# Mutating a nanobody against a 4Fe-4S binding protein

The target is a 4Fe-4S binding protein from Actinomycetota, possibly a single domain of it: MSKDYAFSHDPKRCIKCYTCEIACKQWRGIDPGAFKLRRVYEVTTGSFPQVTRTFHSIACMHCPDAPCIPACSPGAISKNPADGIVRVDASKCNGCRECLEACPFSVPAFDSDGIMHLCDLCADRLAYGKQPICVEACPTHALRWRLSEKGCG

The starting nanobody, numbered sequentially like the target: QVQLQESGGGLVMTGGSLRLSCAVSGRTHDTYIVAWFRQAPGKEREFVSGMTFVIGLTYSADSVKDRFTISRDKTKNTVYLQMNSLKPEDTAVYYCAANDNPYEYYLGSPDFYKYWGQGTQVTVSS

Computed backbone of the complex, before any changes:
């Protein structure tokens, strides 16, 4: 089950540098601001003065049984069985946000027109044998990725 | 506004089990973290267990982490605290708390939480 997710992130290696967010935005031509496909979260646990801080980089995990798909009544979200990539047909999206409520990682992102977008595993880079830009850019190698049985590592 | 209502408290014998419920209503789409706190007479409110909705992390206080489990039924908008192997020192009023911060989570501090329920009494007898 865990090896079916497209990404893994090691919080022990993460230094909260935000390079993965920035690289994703640059590759996809996303302007600075709140709209982003990959997000870094900070979680503080414990009680002062014994607190622990961890950082988590999250984008679409391309889940094997993606709950966003049945939640999308217009049928805008699908998963390609050949590569396991979850994709959004923007022309079908009505902006209802039901996919956001269904996603266990809350990764659906909405642009200024209310249209939903997801990470697409940098499919254009994969076509040339390169890894997703966020993984390539991570300086501590806290982000890792995999594709389905077609062998991408 | 977010409203929280606890239920499931009561009297239970040492070694017994109890499941508390926290029904979350109102503007539930803005709720990102829910936690349980407890307060015994004459003591300060203490963190028991918490759950982040966005990244799916749970965290429990060391004193209960092997006996209490927090979980969520998303379809009912309800968070549960399953309490097993109960001890007299678990006797307290148990409170459900929530916050609507989407990015920063401080699970162990009561000052972090904006919304609170009324509490449910749990009494563990010998």
């Amino acid at each position: 089950m865990s090896k079916d997710y497209a990404f893994s992130h090691d919080p022990k290696r993460c230094i909260k540098c935000y390079t993965c967010e920035i690289a994703c935005k640059q590759w996809r031509g996303i302007d600075p601001g709140a709209f982003k496909l990959r997000r870094v979260y900070e979680v503080t646990t414990g009680s002062f003065p014994q607190v622990t801080r961890t950082f988590h980089s999250i984008a679409c995990m391309h889940c094997p049984d993606a709950p966003c798909i049945p939640a999308c009544s217009p049928g805008a979200i699908s998963k390609n069985p050949a590569d396991g990539i979850v994709r959004v047909d923007a022309s079908k999206c009505n902006g209802c946000r039901e996919c956001l409520e269904a996603c266990p990682f809350s990764v659906p992102a909405f642009d200024s027109d209310g249209i939903m977008h997801l990470c697409d595993l940098c499919a254009d880079r994969l076509a040339y044998g390169k890894q997703p830009i966020c993984v390539e850019a991570c300086p501590t190698h806290a982000l890792r990725w995999r594709l389905s049985e077609k062998g991408c590592g | 506004q977010v409203q929280l209502q606890e239920s499931g408290g009561g009297l239970v014998m040492t070694g017994g089990s109890l499941r508390l419920s926290c029904a979350v209503s109102g503007r539930t789409h803005d709720t990102y973290i829910v936690a349980w706190f407890r307060q015994a007479p004459g003591k300060e409110r203490e963190f028991v267990s918490g759950m982040t909705f966005v990244i799916g992390l749970t965290y429990s206080a060391d004193s209960v982490k092997d006996r209490f489990t927090i979980s969520r039924d998303k379809t009912k908008n309800t968070v549960y605290l399953q309490m097993n192997s109960l001890k007299p020192e678990d006797t307290a009023v148990y409170y459900c708390a929530a916050n609507d911060n989407p990015y920063e989570y401080y699970l162990g501090s009561p000052d972090f939480y904006k919304y609170w329920g009324q509490g449910t009494q749990v009494t563990v007898s010998s």

All structures and binding outcomes here are computed predictions, not measurements.

## The CDR3 loop

Q: What happens when the starting nanobody takes Y105M and Y106D, both in CDR3?

A: The prediction is essentially unchanged. Neither version settles into a reliable position on the target, so there are no contacts to compare. The starting nanobody remains the best design so far.

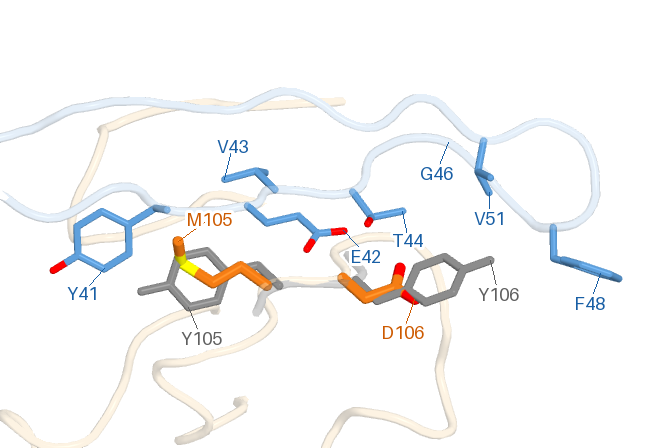
Y105M and Y106D near target Y41, E42, V43 and T44, with old side chains in gray, new ones in orange and target residues in blue. Throughout, dashed lines are the polar contacts of just the one model drawn; only those that persist from model to model count as bonds in the text.

Q: What does Y105F do on its own?

A: It brings a predicted gain and is carried forward. A defined complex now appears, with binder F105 resting against target Y41 and V43 and its backbone hydrogen-bonding to that of target E42 and T44, much as neighboring strands pair. The mutation removes only a hydroxyl, which suggests that this patch prefers a fully nonpolar ring.

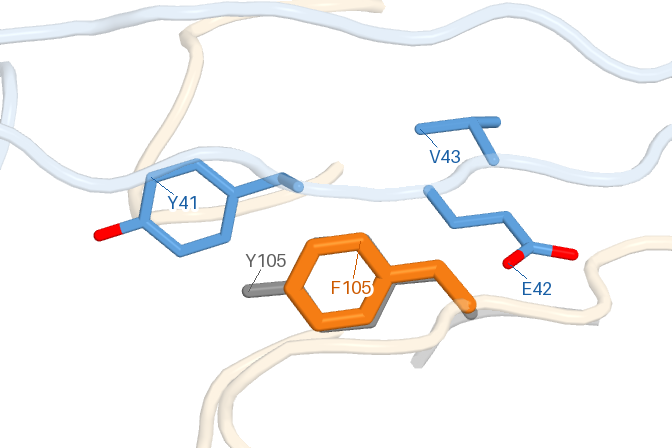
Y105F beside target Y41, E42 and V43.

Q: How does Y106L fare at the next position?

A: This candidate is predicted to bind more weakly than the best design so far. Leucine touches target T44 just as tyrosine does, but binder Y103 loses its contact with target Y41. The larger ring at 106 may help hold the rest of CDR3 in place.

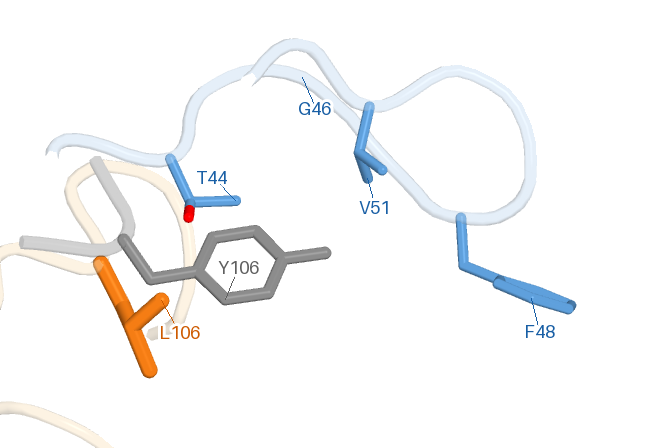
Y106L with target T44, G46, F48 and V51.

## Side chains of CDR2 and CDR3

Q: What is the effect of V54L, in CDR2?

A: The result is a large predicted loss. Binder V54 sits against target Y41 and S106, whereas the leucine candidate has no dependable placement. Both side chains are hydrophobic, so the likely difficulty is leucine's extra length or different branching.

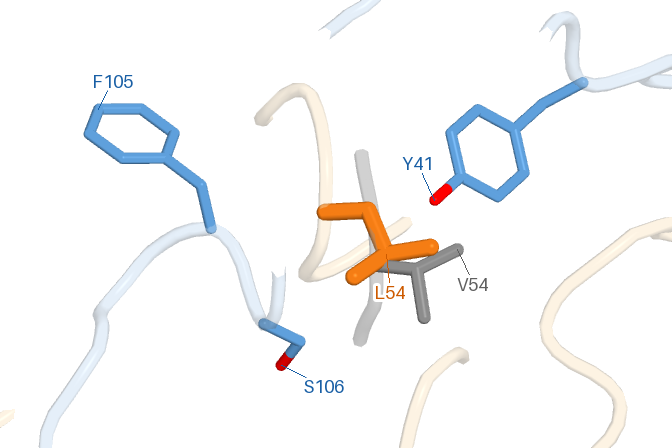
V54L near target Y41, F105 and S106.

Q: What comes of reversing a charge in CDR3 with E104R?

A: The candidate comes out level in the prediction, and E104 stays. That binder glutamate lies close to target E42, another negative charge. Arginine touches E42 and forms a salt bridge with it, but also approaches the positive target R53. One repulsion may simply replace another.

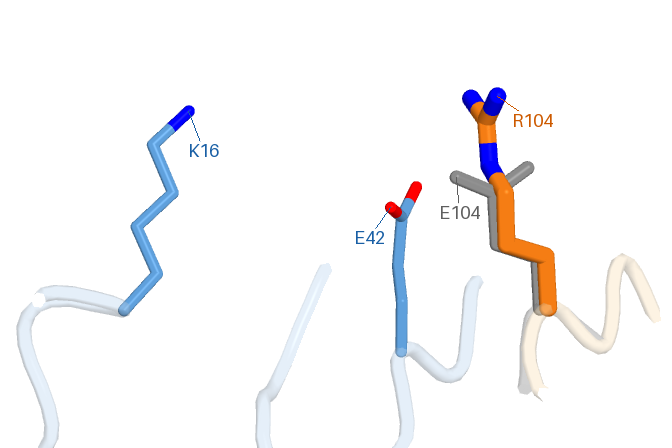
E104R with target K16 and E42.

Q: What about Y59R in CDR2 together with Y106Q in CDR3?

A: The pair falls far behind in the prediction. Binder Y59 normally lies against target T45, and binder Y106 against target T44. With both rings replaced by flexible polar side chains, the complex is no longer well defined. The loss cannot be assigned to either mutation alone.

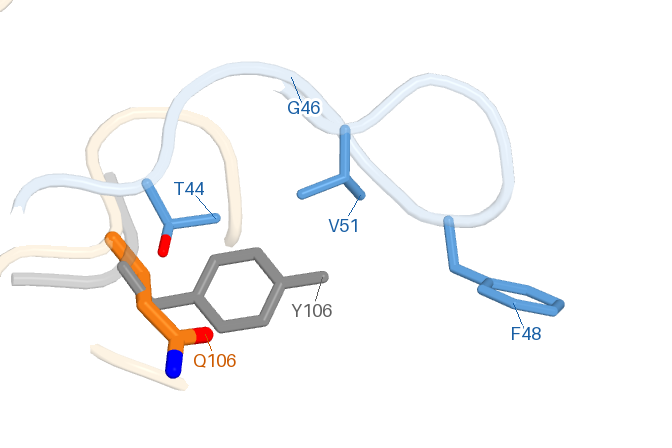
Y106Q near target T44, G46, F48 and V51.

Q: How do V54F and Y59K behave together in CDR2?

A: This candidate is predicted to bind much more weakly. It has no reliable placement, where the original valine meets target Y41 and S106 and the tyrosine meets target T45. Crowding at binder position 54 would fit the V54L result, although the lysine could also contribute.

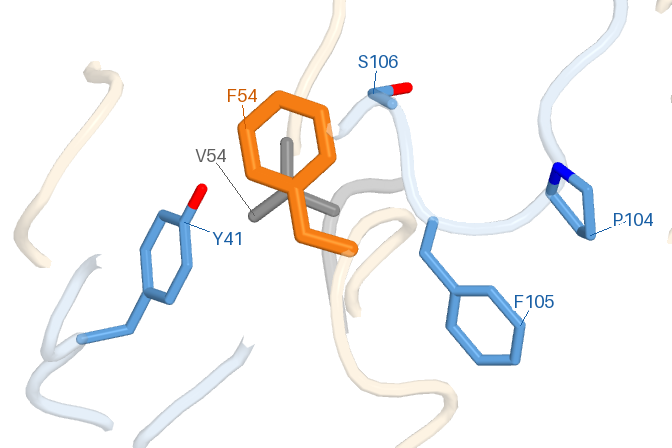
V54F beside target Y41, P104, F105 and S106.

Q: What does I55T do in the same loop?

A: It causes a large predicted loss. Binder I55 nestles among target Y41, H56 and I58, but with threonine the nanobody's position becomes uncertain. Threonine keeps isoleucine's branching while being smaller and more polar, so this site probably needs more hydrocarbon surface than it offers.

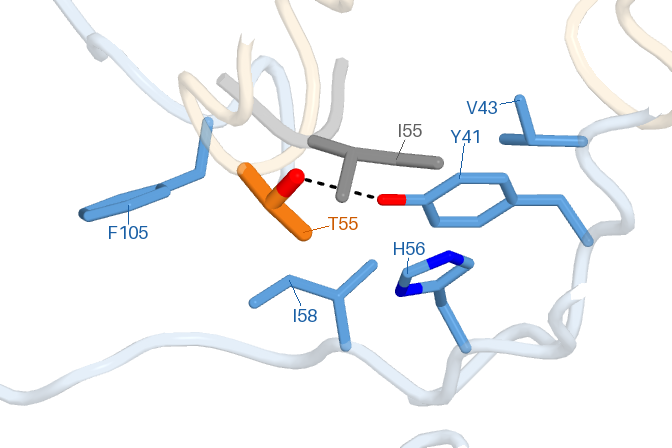
I55T among target Y41, V43, H56, I58 and F105.

Q: Where does F105Y combined with G108A, both in CDR3, leave the design?

A: It comes out behind in the prediction. Binder Y105 keeps the phenylalanine's contacts and backbone hydrogen bonds. Binder G108 grazes target T44, G46 and S47, while alanine brushes only the last two. Elsewhere, binder H29 gains a hydrogen bond and packing with target E101, and binder V54 trades target S106 for I58.

These shifts do not clearly explain the loss. The restored hydroxyl is a plausible cost, given the earlier Y105F result, but the alanine's share is unknown. The design carrying only Y105F remains the best so far.

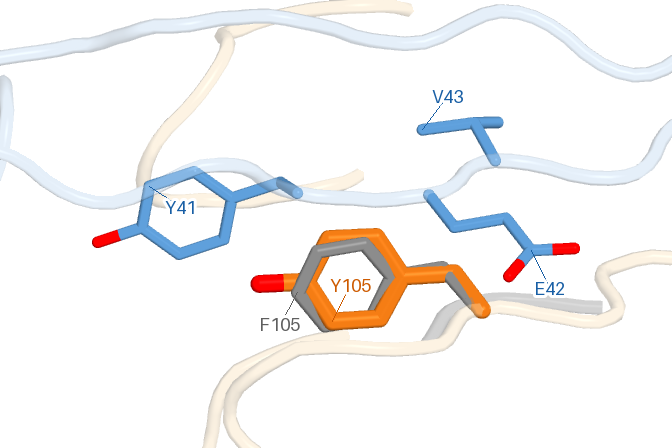
F105Y beside target Y41, E42 and V43.

Q: What follows from I55L and G56Q, neighbors in CDR2?

A: The candidate is predicted to bind more tightly, and both mutations are carried forward. Leucine keeps isoleucine's contacts with target Y41, H56 and I58. Binder G56 has no lasting contact, whereas glutamine lies against target P104 and F105 and hydrogen-bonds to the P104 backbone.

Binder V54 also reaches target F105, and target E101 gains a hydrogen bond from binder H29 and packing from the framework residue K74. Glutamine's reach to the target loop is an appealing explanation, but neither mutation is tested alone.

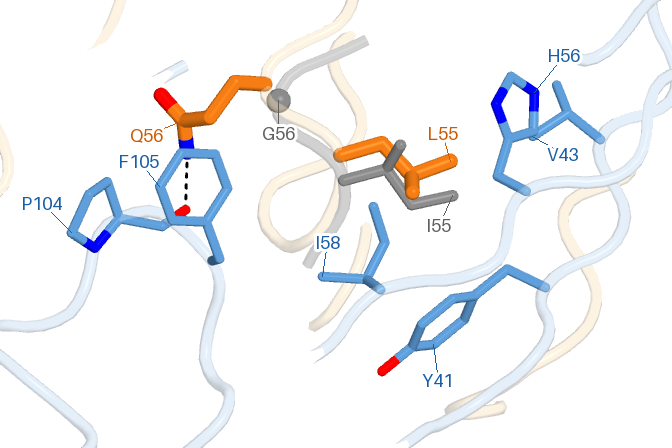
I55L and G56Q with target Y41, H56, I58, P104 and F105.

Q: With those mutations in place, what does L55Y do?

A: The candidate drops far behind in the prediction. Binder L55 fits among target Y41, H56 and I58, while the tyrosine version finds no settled position. A long, rigid ring with a polar tip may be too much for a space that accepts leucine and isoleucine.

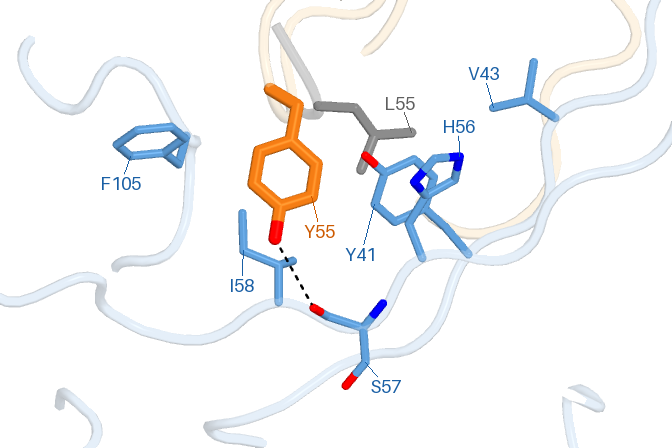
L55Y among target Y41, V43, H56, I58 and F105.

Q: Back in CDR3, how does F105R fare?

A: It gives a large predicted loss. Binder F105 covers target Y41 and V43 while its backbone pairs with target E42 and T44, and with arginine the complex cannot be placed with confidence. Arginine could in principle make the same backbone bonds, so the likely problem is a charged, flexible side chain on a largely nonpolar patch.

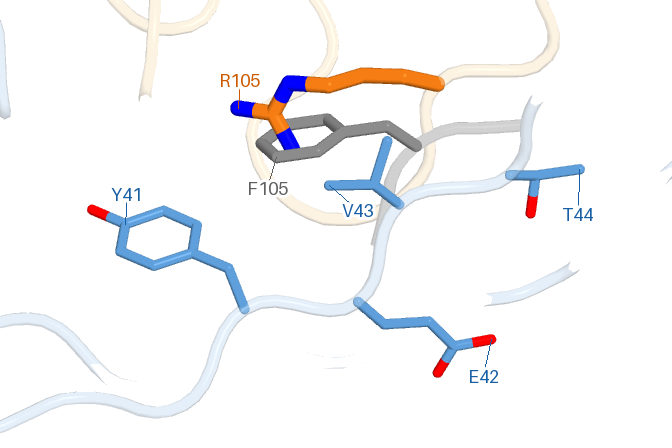
F105R near target Y41, E42, V43 and T44.

Q: What happens with Y59P, in CDR2?

A: Predicted binding stays about the same, and the mutation is not kept. Binder Y59 now touches target V43 as well as T45, while proline touches only T45. The hydrogen bond from binder H29 to target E101 also goes, as does the contact between binder V54 and target F105. These contacts appear to matter little, and position 59 seems not to require an aromatic ring.

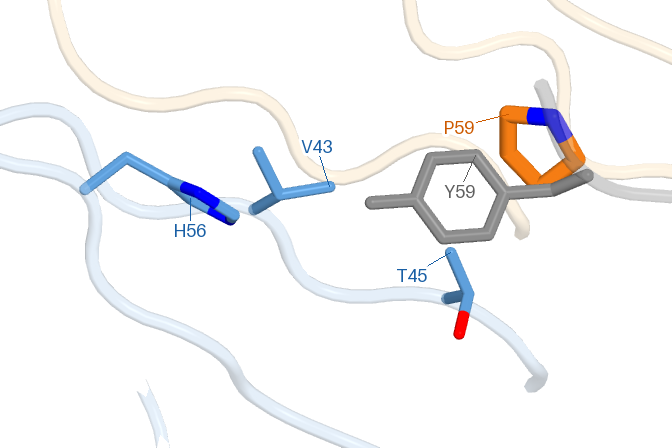
Y59P with target V43, T45 and H56.

Q: What is the outcome of L55W?

A: The nanobody is predicted to bind much more weakly. Leucine's fit against target Y41, H56 and I58 gives way to an uncertain placement. Tryptophan is largely hydrophobic, so this result, alongside L55Y, points to a limit on size or shape.

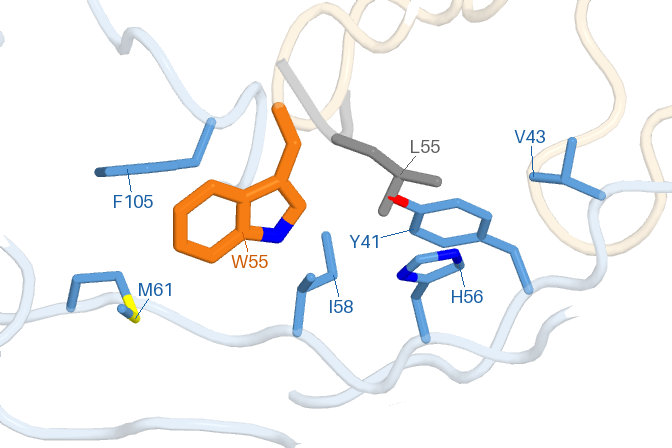
L55W among target Y41, V43, H56, I58, M61 and F105.

## The margins of the interface

Q: What does G108R do in CDR3?

A: This candidate comes out far behind in the prediction. Binder G108 only skims target T44 and G46, yet arginine leaves the complex without a stable arrangement. There may be little room for a side chain here, or the loop may need a backbone shape that glycine adopts easily. A residue with faint contacts is not necessarily free to change.

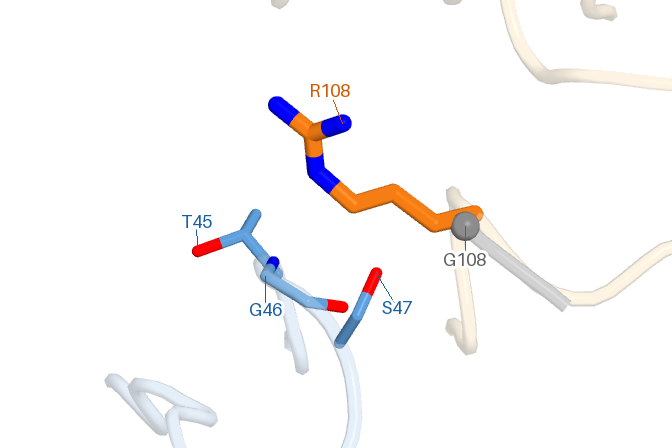
G108R near target T45, G46 and S47.

Q: How does T52V, in CDR2, compare with the best design so far?

A: It yields a predicted gain and is carried forward. Neither threonine nor valine makes a persistent contact with the target, and binder V54 even loses touch with target F105, so the contacts do not explain the gain. Swapping a hydroxyl for a methyl group might help the loop pack internally, but that is conjecture.

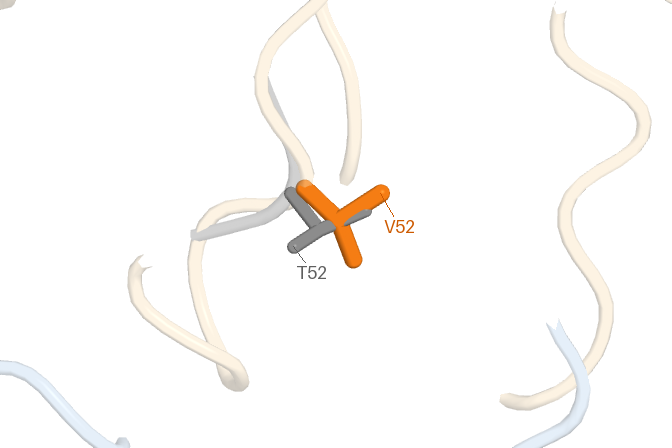
T52V, with no target residue close enough to be drawn.

Q: What about F112Y, in CDR3?

A: The prediction shows no real change, so F112 stays. Neither ring makes steady contact with the target, which may be why the added hydroxyl matters so little. Binder V54 regains its contact with target F105, with no evident benefit.

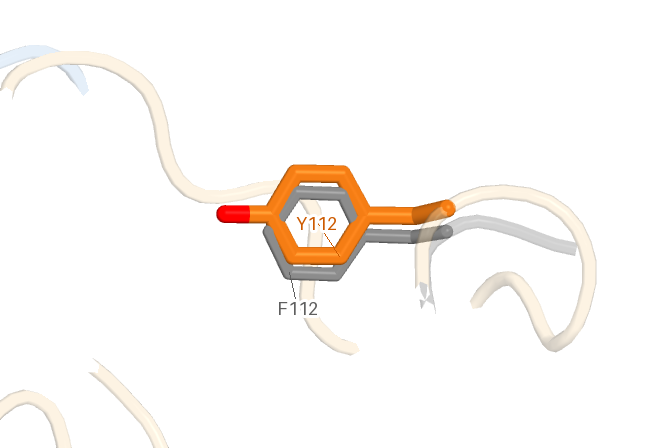
F112Y, with no target residue near enough to be shown.

## The whole interface

The best design overall carries T52V, I55L, G56Q and Y105F: QVQLQESGGGLVMTGGSLRLSCAVSGRTHDTYIVAWFRQAPGKEREFVSGMVFVLQLTYSADSVKDRFTISRDKTKNTVYLQMNSLKPEDTAVYYCAANDNPYEFYLGSPDFYKYWGQGTQVTVSS

It shows a large predicted gain over the starting nanobody, and its modelled interface is moderately confident.

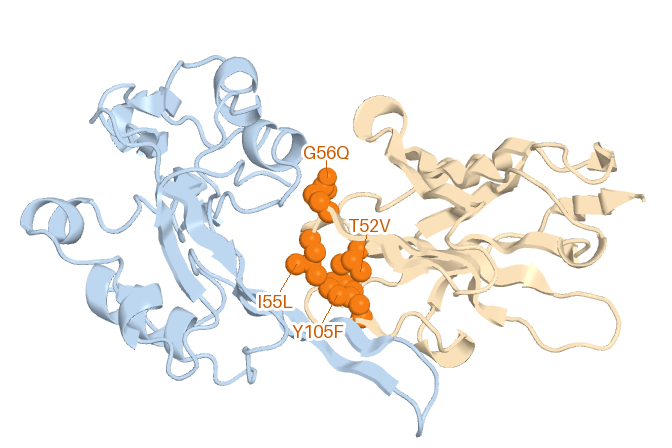
The final complex, with the target in pale blue, the binder in pale orange and the side chains that differ from the start as orange spheres.

The predictions favor a CDR3 that runs along the target strand around Y41 to T44. Binder Y103, F105 and L107 pair with its backbone at E42 and T44, and Y103 also lies against target K36, R39 and Y41. Phenylalanine is the preferred side chain at binder 105, over target Y41 and V43, and tyrosine does better than leucine at binder 106, against target T44.

In CDR2, they favor closely sized hydrophobic side chains: valine at 54 against target Y41, and leucine or isoleucine at 55 among target Y41, H56 and I58. Glutamine at binder 56, favored together with L55, reaches target P104 and F105, while framework K74 hydrogen-bonds to the backbone of target E101 and C103. Valine is preferred to threonine at binder 52, without any steady target contact.

Binder positions 59, 104 and 112 tolerate proline, arginine and tyrosine respectively, with no predicted gain. The predictions argue against enlarging binder V54, placing threonine or a bulky aromatic at 55, and introducing arginine at 105 or 108.